Side-chain swaps in a minibinder against an Anaerobutyricum DUF3841 protein

A surface that mixes aromatic rings with acidic side chains poses a double problem: a binder must cover the rings without leaving nearby charges stranded away from water. The site on this DUF3841 domain-containing protein from Anaerobutyricum is such a surface, spread over helices, strands and loops. All structures and binding outcomes here are computational predictions, and none comes from an assay.

The target sequence is: MRLWTIQPLEVLEIIKQEGEFVCNPNYSDSDFKRAYHWLVKQMDNRGIEHPYGLELPIWAWYKTDWENKKPDLEQEDFSDSRKNLVCIELEINDKDVLLTDFYAWHHVLNDSFLDSSHDEKEWDLQHEWYDALAPEKRQIVKEESWNDIFNITPTQNEWIARGREVQAVFWKITKDMIKGYESVHPCVKSAKA

The starting binder, with 63 residues and three helices, is: SRKRSIIDVALLMGILIDMRRRDGGGEPPTPEEIEQLEEELEGMTDEELRAADRRLKAILSVR

Structure prediction before any mutation:
Amino acid sequence: MRLWTIQPLEVLEIIKQEGEFVCNPNYSDSDFKRAYHWLVKQMDNRGIEHPYGLELPIWAWYKTDWENKKPDLEQEDFSDSRKNLVCIELEINDKDVLLTDFYAWHHVLNDSFLDSSHDEKEWDLQHEWYDALAPEKRQIVKEESWNDIFNITPTQNEWIARGREVQAVFWKITKDMIKGYESVHPCVKSAKA
Amino acid sequence: SRKRSIIDVALLMGILIDMRRRDGGGEPPTPEEIEQLEEELEGMTDEELRAADRRLKAILSVR
């Protein structure tokens, strides 16, 4: 599948010198360690080969604005990184990739129930039901709800845009996966006119 | 009210994550902090929500 990952420019040099790039362990982000452990377990359960000793996957964009295309690279927020960034176009075998809905993933990150509501009334009903469960039942229902982050079938209404922004997770970038790259240019506009 | 949509909840959580990363905090949000952020999200215009969404996507693209 065709993907786009935004990385520091030095990642290209690492791949050139070492043949591959892998994500460093996430020891500085202990608040989300549970969420990433859960995600890695889902990668394992789906048969994605887990390289020895790796704790965190690499993220890339599969879809932006409903389409398999690169993200908008002219956004001002990229300039805040103070790093030279590159957008790398990848071709990766489907068997090595797990796709997630970008917005739904944040429920896993924040340890929250992922409801299936299509409007505010359904949301209220589902959350009243969820909040009334016994604590051990809430935990089970919450964790089961997270399996729906992998449902990227397009659903568009005022309440939900499932499949609009889709990210991919995988373990490494090798030289043969790279189809191209371009610098991410900060959009600088003077307000002193 | 679109303020309670899955997109709006994810935007709230993404804003909270970004604030903690920028401030170097390591603690989970309290229920009071979540409630305050929900109130802020309810007060945002559509343009402000789209700007927050673009910011979140940019920040979380680099990982």

The starting design cannot be placed reliably on the target. Each variant is built from, and compared with, the best design so far, called the current lead.

L56D puts an acid in the binder's third helix, where Leu56 has no contacts that can be assigned. The predicted effect is negative, and the swap is dropped. The placement remains uncertain, so contacts offer no explanation, although aspartate generally suits a helix less well than leucine.

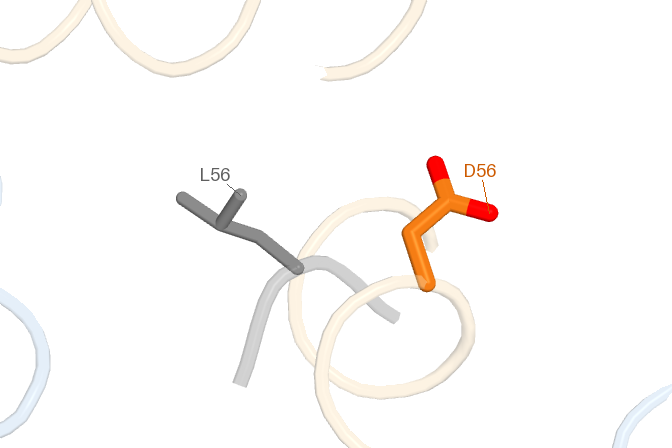
Position 56 in L56D, with the old binder laid onto the new pose and no target residue near enough to draw; close-ups show old side chains in gray, new ones in orange and target residues in blue. In every panel, a dashed line is a polar contact in that particular model; some don't hold up in repeat predictions, and the text doesn't count them.

D8Q/R22Q replaces two charges, Asp8 in the first helix and Arg22 in the following loop, neither with known contacts. This variant is expected to be a stronger binder and becomes the current lead. It now has a defined placement, in which Gln8 makes no consistent contact and Gln22 grazes the target's Lys192. Such sparse contacts do not explain the gain or show which swap supplies it.

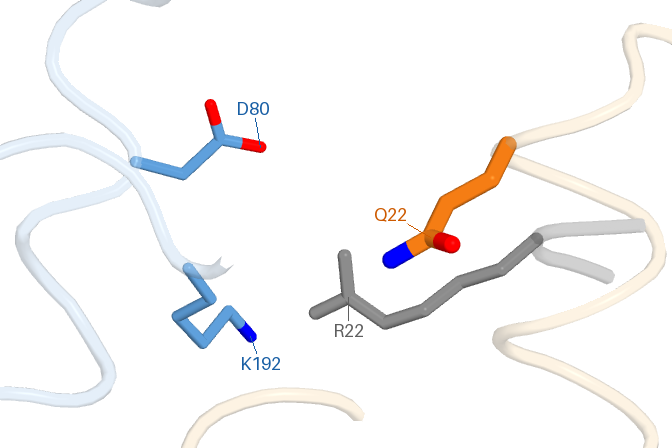
R22Q with the target's Asp80 and Lys192.

Q22Y/R55Y introduces two tyrosines. Gln22 only brushes the target's Lys192, while Arg55, in the third helix, rests against the target's Asp77 and lies near the like charge of Lys192. Predicted affinity is lower, and neither swap is kept. The binder no longer docks reliably. Losing a positive charge beside Asp77 is a plausible cause, but the tyrosine at position 22 could also be responsible.

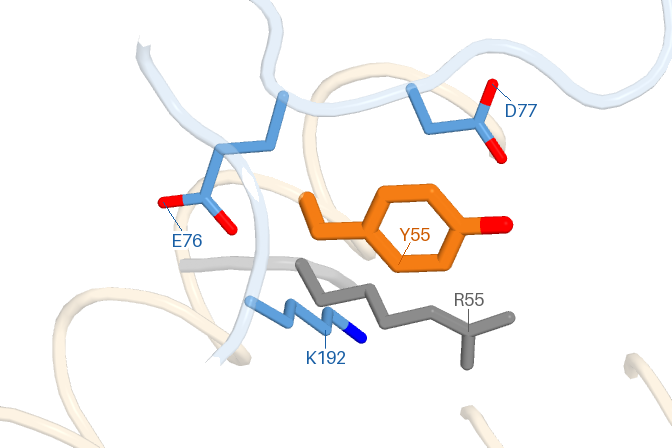
R55Y with the target's Glu76, Asp77 and Lys192.

R4F/S61M changes both ends of the binder. Arg4, in the first helix, hydrogen-bonds through its backbone to the target's Trp123. Ser61, in the third, sits against the target's Ile6, Trp61 and Phe78 and hydrogen-bonds to that tryptophan. The variant is predicted to bind much more weakly and is discarded. Its placement is uncertain. Methionine may be too large for the serine's niche and cannot replace its hydroxyl, though Phe4 may share the blame.

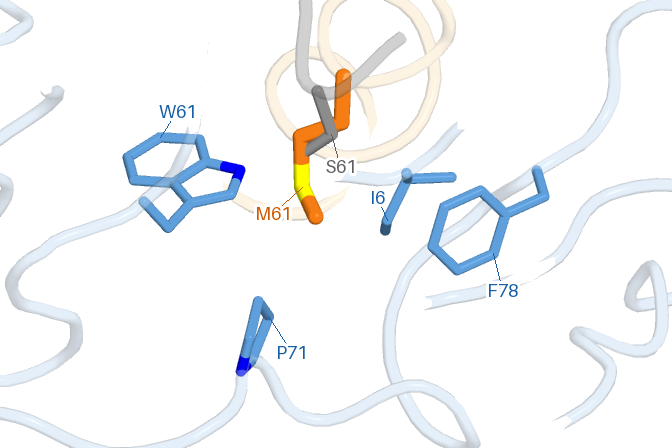
S61M with the target's Ile6, Trp61, Pro71 and Phe78.

R4M alters only Arg4, the residue whose backbone bonds to the target's Trp123. Predicted affinity is essentially unchanged, and the current lead stands. Met4 keeps the same hydrogen bond, as is reasonable for a main-chain interaction, so the arginine's charge appears dispensable.

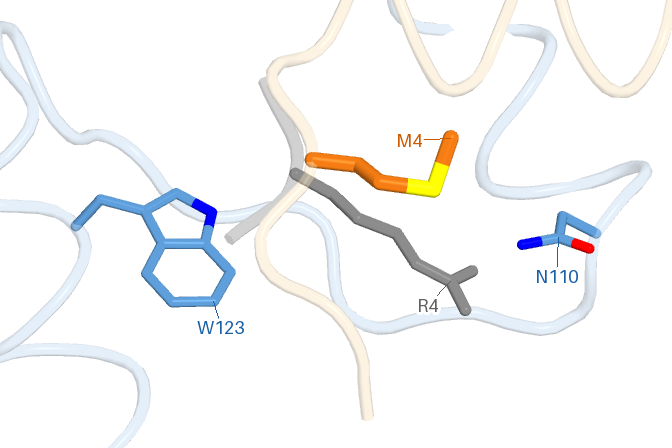
R4M with the target's Asn110 and Trp123.

E39R reverses a charge in the second helix, where Glu39 has no persistent contact with the target. The predicted effect is neutral, and the swap is not retained. Arg39 also stays clear of the target, which probably accounts for the tolerance. Elsewhere, the binder's Arg55 gains a salt bridge to the target's Asp77 without evident benefit.

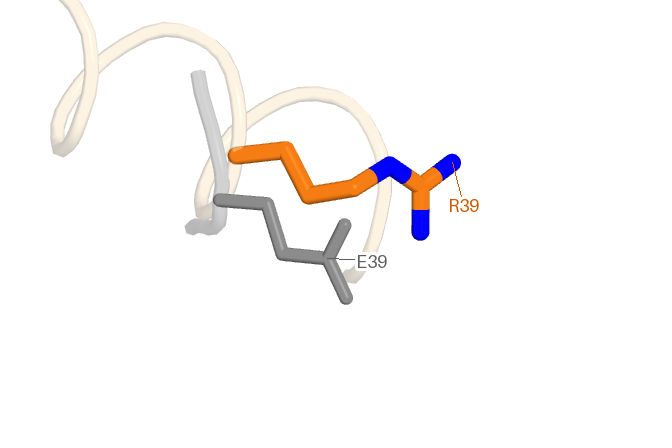
E39R, with no target residue close enough to be drawn.

K3E/R4G acts on the start of the first helix, where Lys3 lies against the target's Trp123 and Asp124 and the backbone of Arg4 bonds to Trp123. The variant is expected to be a far weaker binder and is set aside. No dependable placement remains. Glutamate would face the acidic Asp124 and nearby Glu120, and glycine tends to loosen a helix, so either swap or both could do the damage.

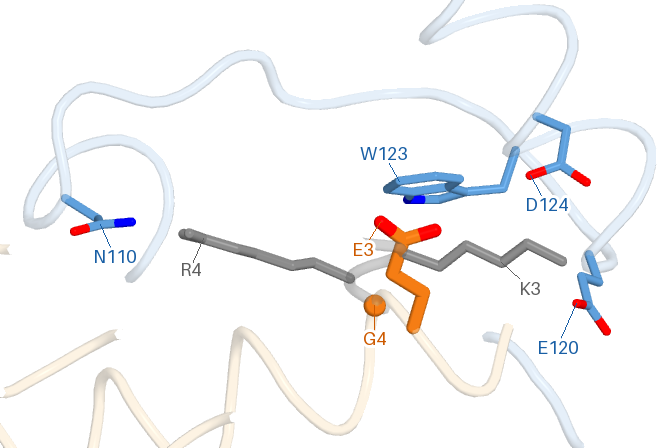
K3E/R4G laid onto the earlier design's pose, with the target's Asn110, Glu120, Trp123 and Asp124.

R4M/D53E pairs the methionine swap at Arg4, beside the target's Trp123, with a longer acid in the third helix, where Asp53 touches and hydrogen-bonds to the target's Tyr103. The variant is predicted to bind more tightly, and both swaps enter the current lead. Glu53 preserves the Tyr103 interactions and adds a salt bridge to the target's Arg164, while Met4 only skims Trp123. The binder's Ile7 also meets the target's Ala161, and Arg55 bridges to the target's Asp77. Since R4M alone is neutral, the extra reach of glutamate is the likelier source of the gain, although D53E is not tested by itself.

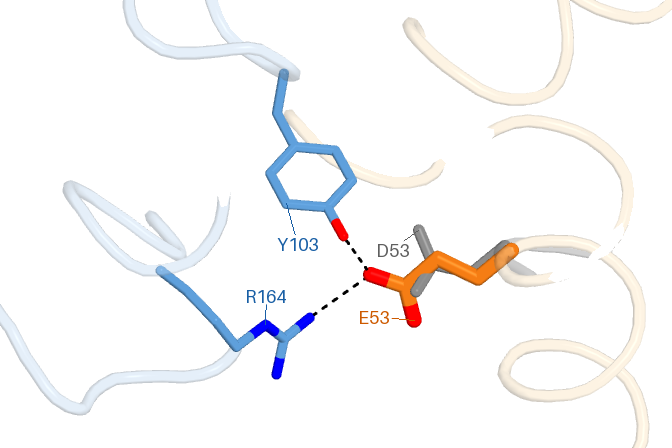
D53E with the target's Tyr103 and Arg164.

E53T/A58Q changes two residues of the third helix. Glu53 engages the target's Tyr103 and Arg164, and Ala58 fits against the target's Asp77 and Phe78. Predicted affinity is much lower, so the pair is rejected. The model cannot settle on a placement. Threonine is short and uncharged and could not form the salt bridge, while glutamine may crowd a space suited to alanine; the two effects cannot be separated.

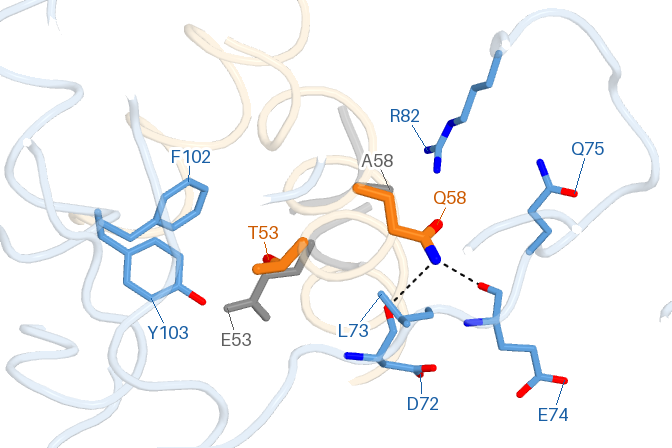
E53T/A58Q with the target's Asp72, Leu73, Glu74, Gln75, Arg82, Phe102 and Tyr103.

S5W places a large ring in the first helix, where Ser5 touches the target's Trp159. The predicted effect is strongly positive, and this variant becomes the current lead. Trp5 itself makes no lasting contact with the target, but the binder shifts. Its Ser1 and Met4 now lie against Trp159, and Ser1 forms a main-chain hydrogen bond with the target's Glu158. The binder's Ile6 leaves the target's Tyr103, Ala104 and His107. The benefit therefore seems indirect, perhaps because the bulky ring favors a different seating of the helix.

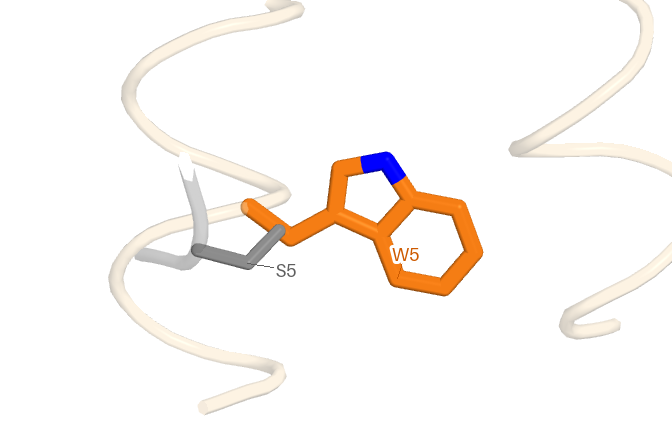
S5W, with the old binder laid onto the new pose and no target residue within drawing range.

M13L exchanges hydrophobic side chains in the first helix, where Met13 has no regular target partner. Predicted affinity stays about level, and methionine is retained. Leu13 is similarly unengaged, as fits a conservative swap outside the interface. The binder's Pro28 gains contact with the target's Asp111, while its Asp18 loses contact with the target's Asp31.

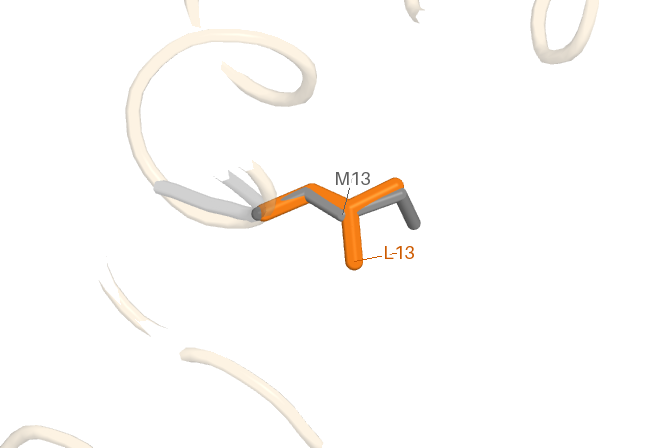
M13L, with no target residue near enough to appear.

M4F/R55K replaces Met4, which rests on the target's Trp159, and Arg55, which touches and forms a salt bridge with the target's Asp77. The variant is predicted to bind far more weakly and is not carried forward. Phe4 touches the target's Trp159 and Ile160, and Lys55 stays against Asp77 but bridges to the target's Asp80 instead. The binder's Trp5 now reaches the target's Tyr103, Ala161 and Arg164. These added contacts do not explain the loss. Both variants containing Phe4 fare badly in the predictions, which casts suspicion on that ring, but each carries a second swap.

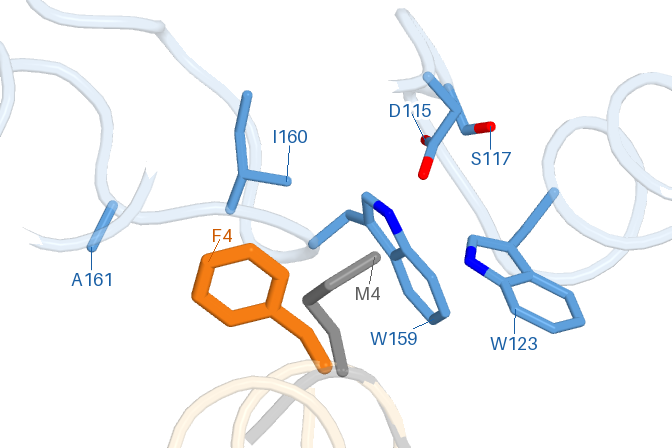
M4F with the target's Asp115, Ser117, Trp123, Trp159, Ile160 and Ala161.

G14A adds a methyl group in the first helix, where Gly14 makes no stable target contact. The predicted effect is negligible, and the current lead is unchanged. Ala14 just reaches the target's Asn110, which the binder's Pro28 no longer touches. The binder's Gln22 meets the target's Ser30 and Asp31 and bonds to the backbone of the latter. These small adjustments apparently offer no net advantage.

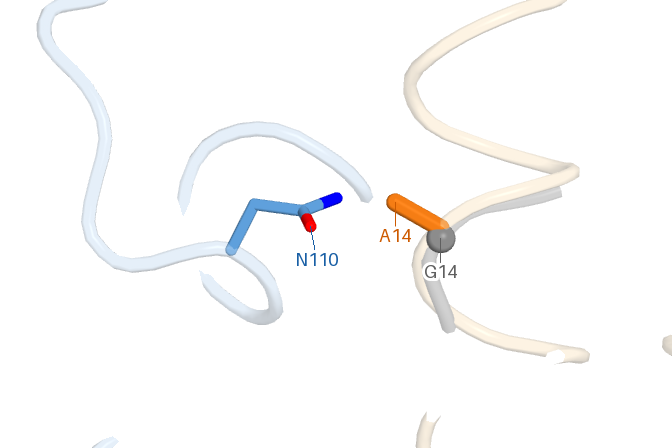
G14A with the target's Asn110.

S1A/P29H alters two loop residues. Ser1 touches the target's Trp159 and shares a main-chain hydrogen bond with its Glu158, while Pro29 lightly contacts the target's Phe32 and Asn110. The variant is expected to bind about as well as the current lead and is not adopted. Ala1 loses its hold on the target, and His29 hydrogen-bonds to Asn110. The binder's Gln22 and Pro28 gain contacts around the target's Asp31, while Asp18 loses its contact there and Pro28 leaves Asn110. Gains and losses may cancel, or these contacts may matter little.

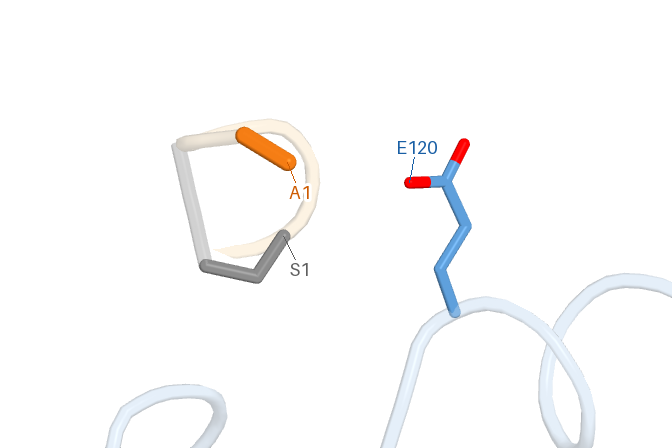
S1A, with the old binder laid onto the new pose, and the target's Glu120.

I59R/R63Q changes the binder's far end. Ile59, in the third helix, grazes the target's Asp77. The terminal Arg63 lies against the target's Trp59 and uses its backbone to bond to that residue and to the target's Gln7. Predicted affinity is comparable, and neither swap is kept. Arg59 forms a salt bridge with the target's Asp80. Gln63 touches Gln7 and Trp59 and makes a main-chain bond with the target's Ile6, and the binder's Val62 reaches the target's Phe78. The new bridge may merely offset changes at the terminus.

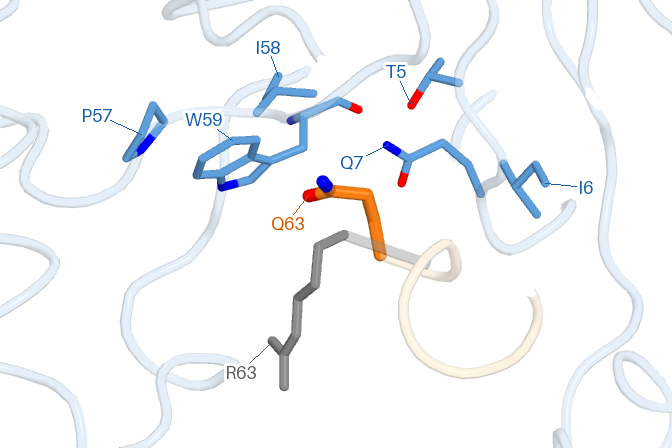
R63Q with the target's Thr5, Ile6, Gln7, Pro57, Ile58 and Trp59.

The best design overall is the S5W variant, which carries R4M/S5W/D8Q/R22Q/D53E. It has a confidently modelled interface and is expected to be a much stronger binder than the starting design.

Its sequence is: SRKMWIIQVALLMGILIDMRRQDGGGEPPTPEEIEQLEEELEGMTDEELRAAERRLKAILSVR

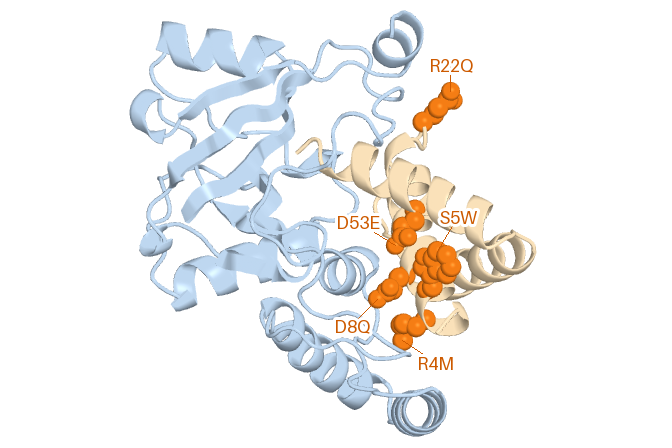
The final complex, with the target in pale blue, the binder in pale orange and side chains that differ from the start as orange spheres.

The predictions favor a binder that covers the target's aromatic residues with its first and third helices. In the first helix, Met4 and Ile7 meet the target's Trp159 and Trp123, while Lys3 pairs with the target's Glu120 and Asp124. Further along, Gln8, Leu11, Leu12, Ile15 and Met19 present a mostly nonpolar face to the target's Phe32 and its helix from Phe102 to Asn110, and Arg20 bridges to the target's Asp80. Of these, Ile7, Leu11, Leu12, Ile15, Met19 and Arg20 are never varied, so their roles rest on the model alone. Tryptophan is favored at position 5, apparently for its effect on the binder's seating.

In the third helix, the predictions favor glutamate at position 53 beside the target's Tyr103, arginine at 55 for its Asp77, and small residues at 58 and 61 against its Phe78 and Trp61. The binder's Lys57, also unvaried, bridges to the target's Glu165, and the backbone of Arg63 bonds to the target's Gln7 and Trp59. Aspartate at position 56 is disfavored in the starting design. On the evidence of paired swaps only, it also seems best to avoid an acid at 3, glycine or phenylalanine at 4, threonine at 53, tyrosine at 22, replacements for Arg55, and larger side chains at 58 and 61. Added contacts alone do not guarantee higher predicted affinity.